# Fitting a minibinder to the helices of JN11_02928

The surface covered by this binder lay mainly along two helical stretches of JN11_02928, a nucleoid-associated protein from Bacteroidota. It offered methionines, phenylalanines and small aliphatic side chains, interspersed with lysines.

Target sequence: MFDKLMEAQQKAGEVKNRLDAITVTGTAEGGKITVTANGNKVVQSVTIEDAFFKDADKEELEELLAIAINKAMEQADNVSQSEMAAMTKEMFGGMGGLF

Starting minibinder, 89 residues: HSERRLSPEARRDLEELMRLLDEFIDAIERGDREELDRIADKVEEIVSRYGMDHERVLLTFAFLVFMSPSREVVRAVAYNLLLAALASQ

Computed backbone of the complex, before any changes:
Amino acid sequence: MFDKLMEAQQKAGEVKNRLDAITVTGTAEGGKITVTANGNKVVQSVTIEDAFFKDADKEELEELLAIAINKAMEQADNVSQSEMAAMTKEMFGGMGGLF
Amino acid sequence: HSERRLSPEARRDLEELMRLLDEFIDAIERGDREELDRIADKVEEIVSRYGMDHERVLLTFAFLVFMSPSREVVRAVAYNLLLAALASQ
Repeated sequence: MFDKLMEAQQKAGEVKNRLDAITVTGTAEGGKITVTANGNKVVQSVTIEDAFFKDADKEELEELLAIAINKAMEQADNVSQSEMAAMTKEMFGGMGGLF
Repeated sequence: HSERRLSPEARRDLEELMRLLDEFIDAIERGDREELDRIADKVEEIVSRYGMDHERVLLTFAFLVFMSPSREVVRAVAYNLLLAALASQ
């Protein structure tokens, strides 16, 4: 059993490393606010268009930024689930014709 | 998409495998090696009747646990994988 735990941990590490390299985005206000993150939910950048920044008030910016961040996190979840599913299919394609 | 019903035996076996997964999650959290070996033996007894490789089933369980802190996600993914496998018999 211990060898299977070590193999599983190694495979999980491989997937987590791939997720580090995947970039996802969340936007608000038609793309005037953009948040980028990786597949492990590490925020990489926040971009606010200059013209919109000058025209928006603080509360509006705070609300729209939360929207953009949450959308980026949702996309990170989607790619994480996709990579997880792909790895399980790869590891177990020979399991009695299961996949 | 899968509307296929399992035989009563396969349904009981699926339910037992899901119970073993819950015990597996708990045993990993505690580092209980003796319990992990007991669970592995029980998984082998069940899945061998379907021509399934118990080592691959255990590898799947462990992988899902290490990928997700959510028991609900681990259970849902495992359930669908096992259901598809048992229904393909």

Every structure and every effect on binding here came from computation rather than experiment. Each variant carried binder mutations made on the incumbent, the best design so far, and they were kept only if computed binding went up.

## 1. R56N/A85G

Binder R56, in helix 3, hydrogen-bonded to the backbone of target M91 and lay against F92 and M95; A85, in helix 4, grazed target L98. Computed binding went up, and this variant became the incumbent. N56 only brushed target M91 and F92, and G85 brushed M95. These lighter contacts did not explain the gain, and neither mutation could be credited alone.

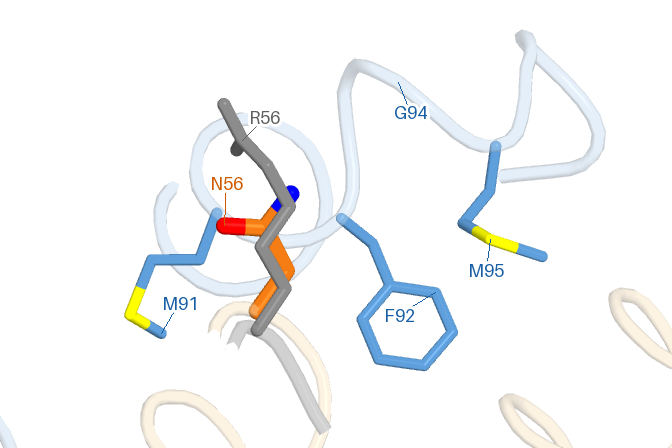
R56N beside target M91, F92 and M95, with the old side chain gray, the new one orange and target residues blue. Each close-up shows one of several predicted models, with close polar atoms joined by dashes; the discussion ignores those that don't recur across predictions.

## 2. I28V/T60S

In helix 1, binder I28 rested on target L5, while T60, in helix 3, met target T88 and F92. The pair was computed to be about neutral. V28 scarcely reached L5 and S60 kept only T88, but binder V73 and V77 gained contacts around target M84, perhaps compensating.

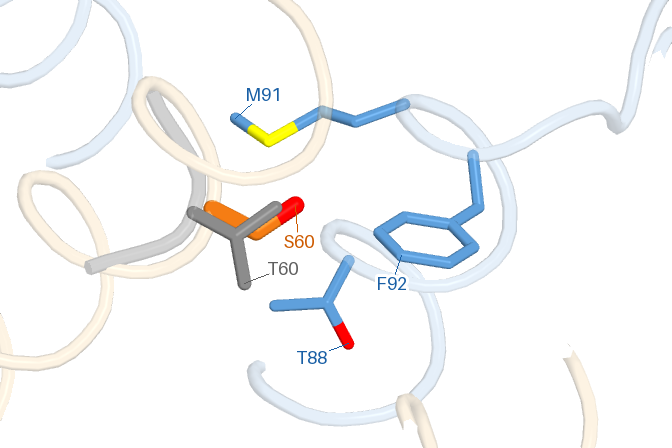
T60S with target T88, M91 and F92.

## 3. R33H/L36I

From helix 2, binder R33 leaned on target F2, and L36 skimmed target M1 and L5. Computed binding hardly moved. H33 retained F2, and I36 sat closer against M1 and L5, while binder F66 lost L5. Gains and losses may have cancelled.

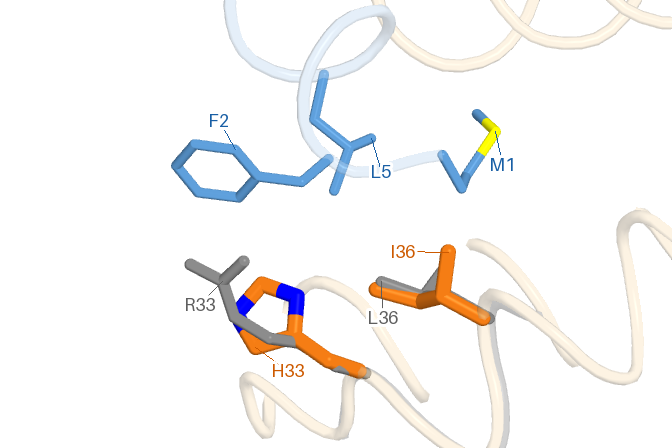
R33H and L36I with target M1, F2 and L5.

## 4. F24W/L59Y

Binder F24, in helix 1, covered target M1; L59, in helix 3, bridged target E7, A8 and M91. The variant was computed to be strongly unfavorable. W24 added target L5, and Y59 added F92 and a hydrogen bond to E7, yet binder E55 lost target K4 and binder F63 lost target T88. The extra bulk plausibly disturbed neighboring packing.

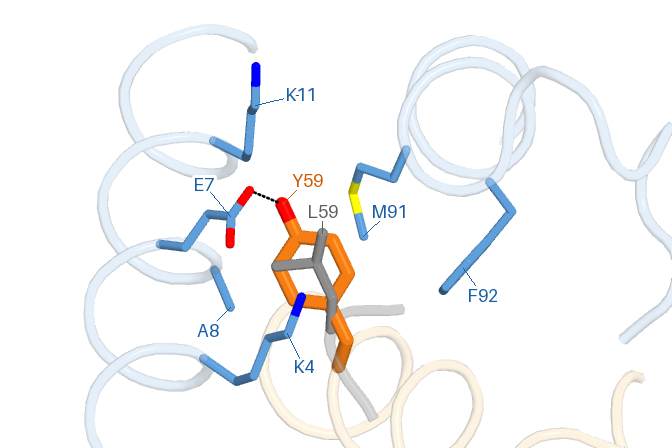
L59Y among target E7, A8, M91 and F92.

## 5. L59H/F63M

One turn beyond L59 and its target partners E7, A8 and M91, binder F63 nestled among target K11, A12, V15, M84, M87, T88 and M91. Computed binding went down sharply. The binder could no longer be placed reliably, so its new contacts were unknown. A polar histidine and a flexible methionine may have filled this largely nonpolar groove poorly.

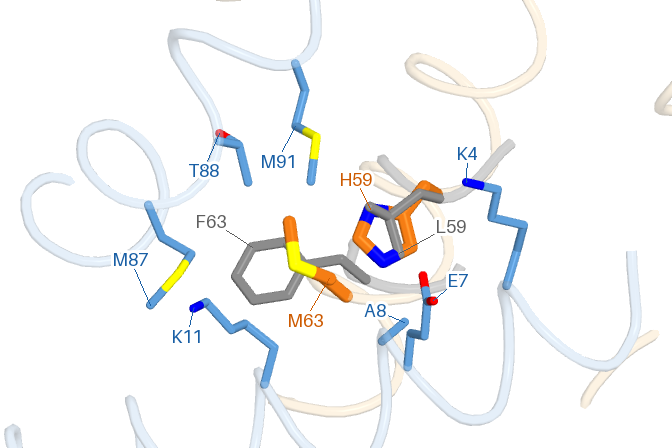
L59H and F63M near target A8, K11, M87 and M91.

## 6. V57K/F66V

On helix 3, binder V57 touched target F92, while F66 lay across target L5, A8 and Q9, its backbone hydrogen-bonded to K16. These mutations were computed to be very unfavorable. K57 still reached F92, but V66 merely grazed target A12. Losing the broad ring, or putting a charge beside F92, could have been responsible.

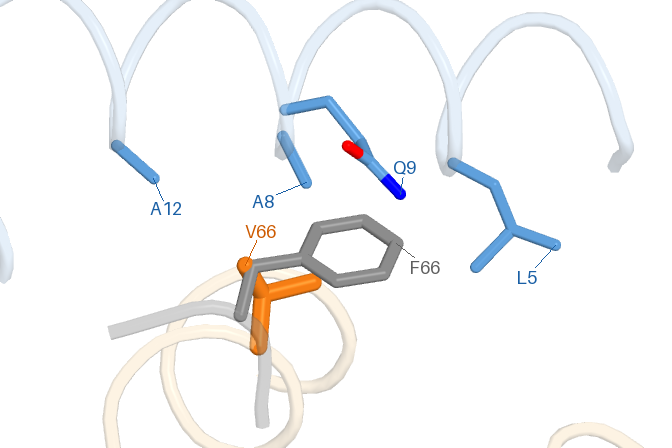
F66V facing target L5, A8, Q9 and A12.

## 7. I28M/V57E

Binder I28 and V57 had contacted target L5 and F92, respectively. Computed binding went far down. The binder shifted: M28 found no stable partner, E57 hardly met F92, and binder F24 left target M1. As with lysine, a charge at position 57 may have suited its greasy surroundings badly, though neither charge was tested alone.

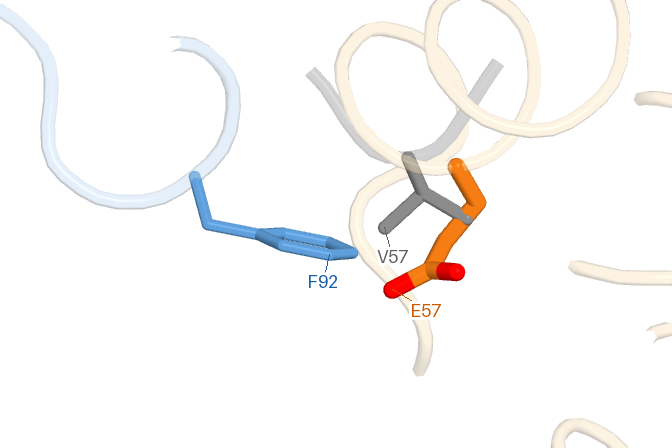
V57E next to target F92.

## 8. V57I/L81V

Binder V57 shared target F92 with L81, a helix 4 residue that also touched target T88. Computed binding was essentially unchanged. I57 made no lasting contact, V81 just brushed T88, and binder M52 lost F92, while binder V73 gained target M84. Some packing around F92 therefore seemed dispensable.

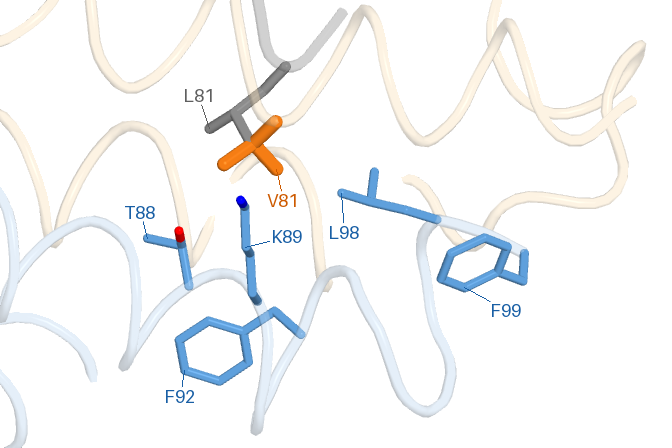
L81V with target T88, F92 and L98.

## 9. L36M/T60F

Binder L36 lightly touched target M1 and L5, and T60 sat against target T88 and F92. This combination was computed to be unfavorable. M36 settled on L5 and F60 reached target F92 and L98, but both F60 and binder F63 were now off T88. The ring may have been too large where serine had been tolerated.

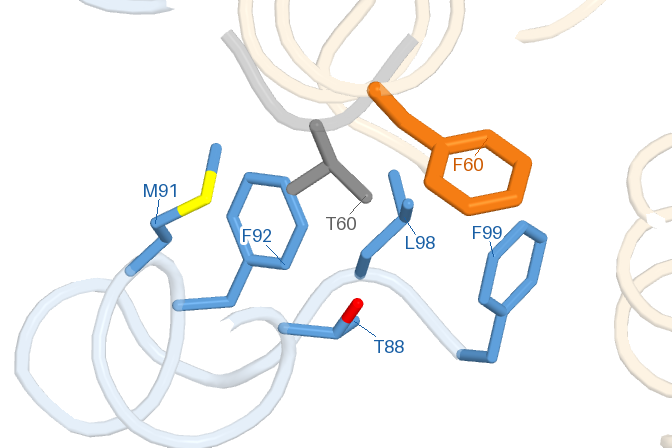
T60F among target T88, F92 and L98.

## 10. I28Y/N56L

Binder I28 lay on target L5, whereas N56 only skirted target M91 and F92. Computed binding went down. Y28 kept L5, and L56 pressed against F92 as binder M52 lost it. That modest exchange offered no clear explanation for the decline.

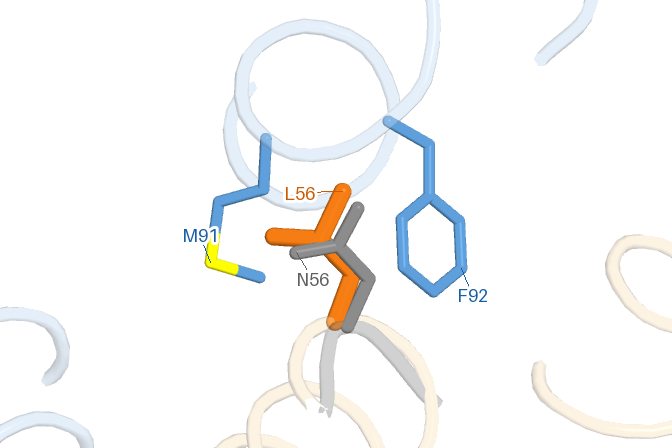
N56L beside target M91 and F92.

## 11. M52Y/E55Y

From a loop, binder M52 contacted target F92 and M95; E55, in helix 3, met target K4. The tyrosines were computed to be unfavorable together. Y52 moved to target L98, and Y55 stayed against K4. One possible cost was the negative charge that had formed a salt bridge with this lysine in the starting design.

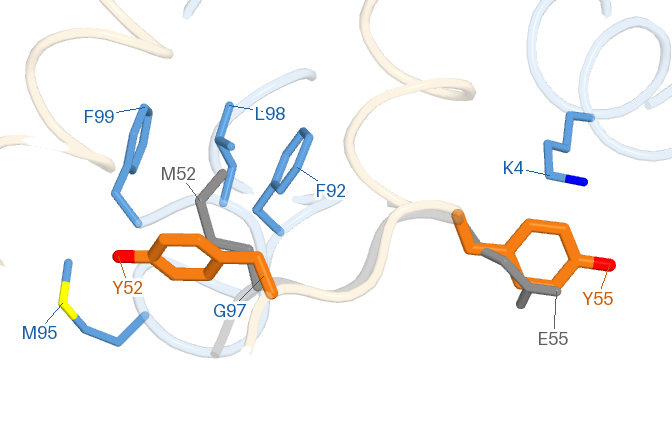
M52Y and E55Y with target K4, F92, M95 and L98.

## 12. E55R/F63L

Binder E55 adjoined target K4, and F63 occupied the groove between the target's helices. Computed binding went down steeply, and no dependable arrangement of the complex emerged. Arginine could have repelled K4, while leucine probably could not span the groove as phenylalanine had.

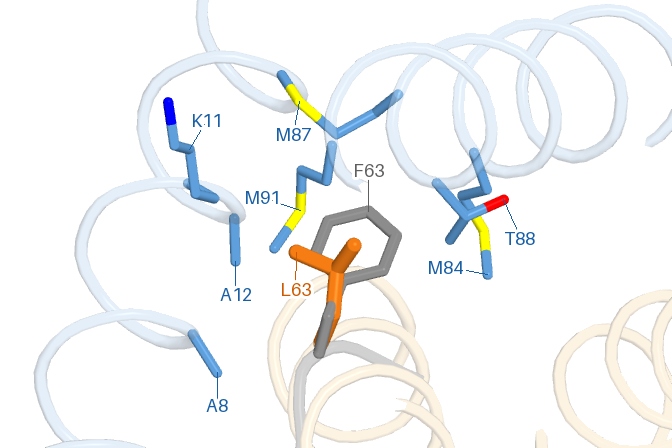
F63L among target K11, A12, M87 and T88.

## 13. F63R/F66Y

Binder F63 reached from target A12 across to M87, while F66 covered target L5, A8 and Q9. The pair was computed to be highly unfavorable. The predicted placement was too uncertain to read contacts from. Burying arginine's charge was a likely penalty, although the added hydroxyl at position 66 might also have contributed.

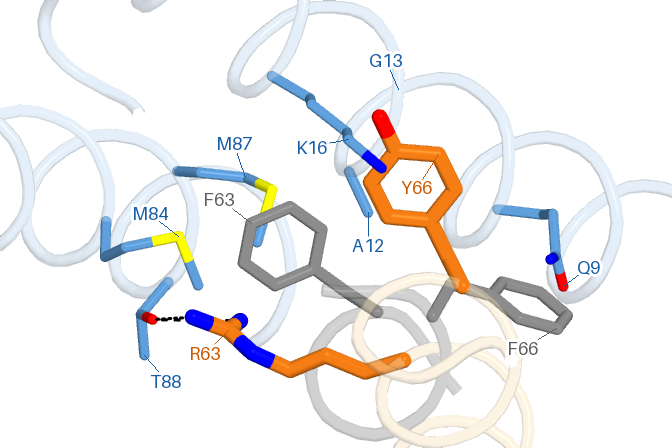
F63R and F66Y near target Q9, A12, K16 and M84.

## 14. M52I/F63W

Binder M52 rested on target F92 and M95, and F63 sat in its pocket by target V15, M87 and T88. Computed binding went down by a wide margin, leaving no trustworthy model of the complex. Tryptophan, though aromatic, may have been too big. Every replacement of F63 had ended this way, suggesting a close fit, but each had come with another mutation.

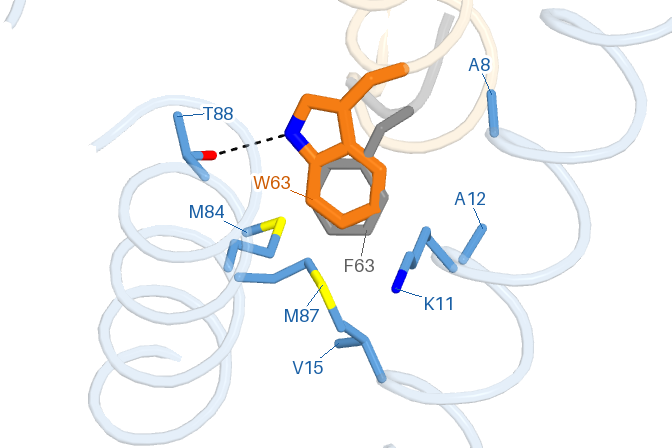
F63W among target A12, V15, M84 and M87.

## 15. E55A/M67R

Binder E55 touched target K4, and M67, at the end of helix 3, contacted target A12, V15, K16 and M84. The change was computed to be unfavorable. A55 barely reached K4; R67 kept V15 and M84 and hydrogen-bonded to target S80, but gave up A12 and K16. Making the binder more positive near these lysines may have outweighed the new bond.

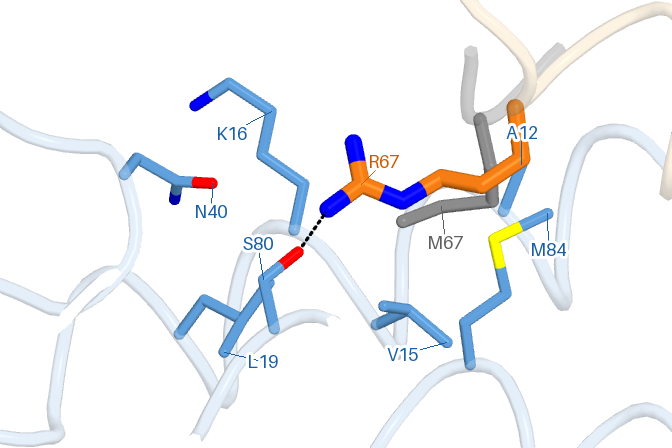
M67R with target V15, K16, S80 and M84.

## 16. V57I/A84M

Binder V57 abutted target F92, and A84, in helix 4, met target L98. Computed binding stayed about level. This time I57 held F92, while the new methionine reached target F99 instead of L98. Trading one nonpolar contact for another at the target's tail apparently mattered little.

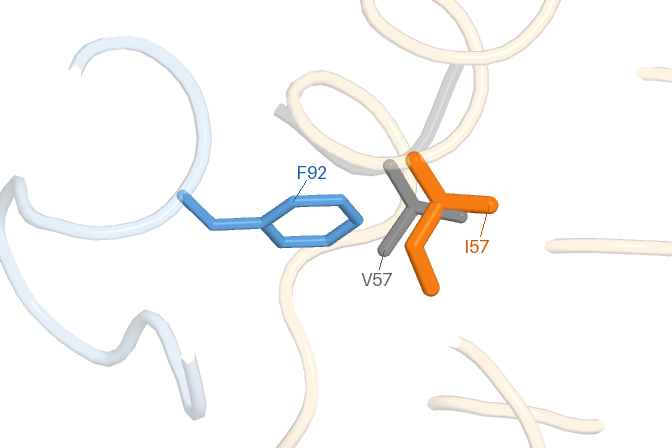
V57I alongside target F92.

## 17. L58W/L81I

Binder L58, in helix 3, touched target M1, and L81 lay on target T88 and F92. With these mutations, computed binding went down. I81 kept both partners and W58 added target K4, but binder F24 lost M1. Since valine had been tolerated at position 81, crowding by tryptophan seemed the likelier cause.

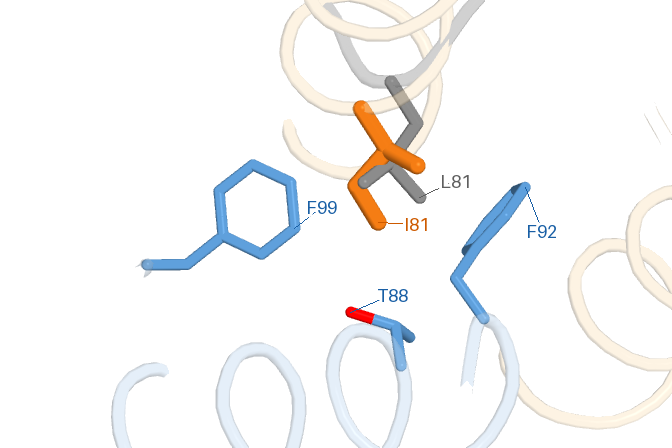
L81I with target T88, F92 and F99.

## 18. N56S/L59A

Binder N56 grazed target M91 and F92, while L59 spanned target E7, A8 and M91. The smaller side chains were computed to be unfavorable. S56 skimmed target M91 and M95, and A59 touched only target K4. Removing leucine's bridge between the target's helices probably accounted for the loss.

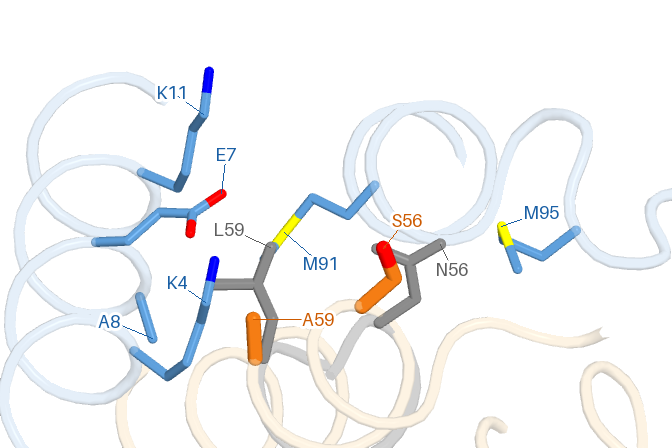
N56S and L59A near target K4, E7, A8 and M91.

## 19. M67Y/S68T

Binder M67 lay among target A12, V15, K16 and M84, whereas S68, in the following loop, had no consistent target partner. Computed binding went up, making this variant the incumbent. Y67 preserved the methionine's packing and hydrogen-bonded to the side chain and backbone of target S80, while its own backbone bonded to K16. T68 remained unengaged. Tyrosine's combination of a packing ring and a polar tip was the likely reason, though it was not tested alone.

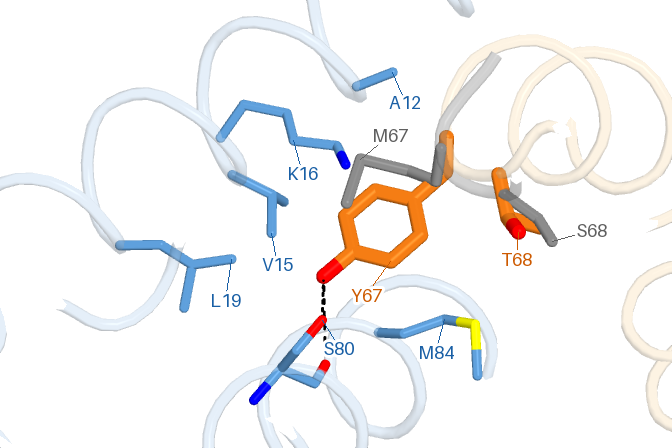
M67Y and S68T with target V15, K16, S80 and M84.

## What the target wanted from a binder

The best design overall carried R56N/M67Y/S68T/A85G. Its computed binding exceeded that of the start, and its interface was predicted with confidence.

Final sequence: HSERRLSPEARRDLEELMRLLDEFIDAIERGDREELDRIADKVEEIVSRYGMDHENVLLTFAFLVFYTPSREVVRAVAYNLLLAGLASQ

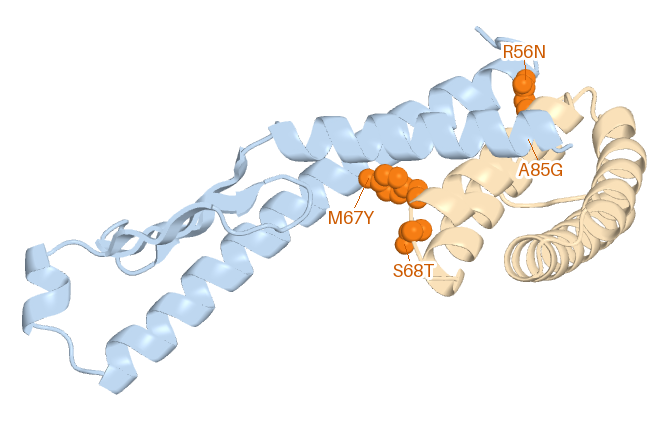
The whole final complex, with the target pale blue, the binder pale orange and side chains that differ from the start as orange spheres.

The predictions favored a binder whose helix 3 laid well-fitted nonpolar side chains along the target's helices: leucine at 59 and phenylalanine at 63 and 66. At one end they favored glutamate at 55, paired with target K4; at the other, tyrosine at 67, reaching target S80 without sacrificing packing. Binder F24, I28 and L58 covered target M1 and L5, while positions 33, 36, 81 and 84 allowed some latitude.

Because mutations came in pairs, these individual preferences remained inferences. On that basis, the predictions argued against replacing F63, shrinking L59 or F66, removing the acid at 55, placing charge at 57 or 67, and forcing larger rings into positions 24, 28, 58, 59 or 60.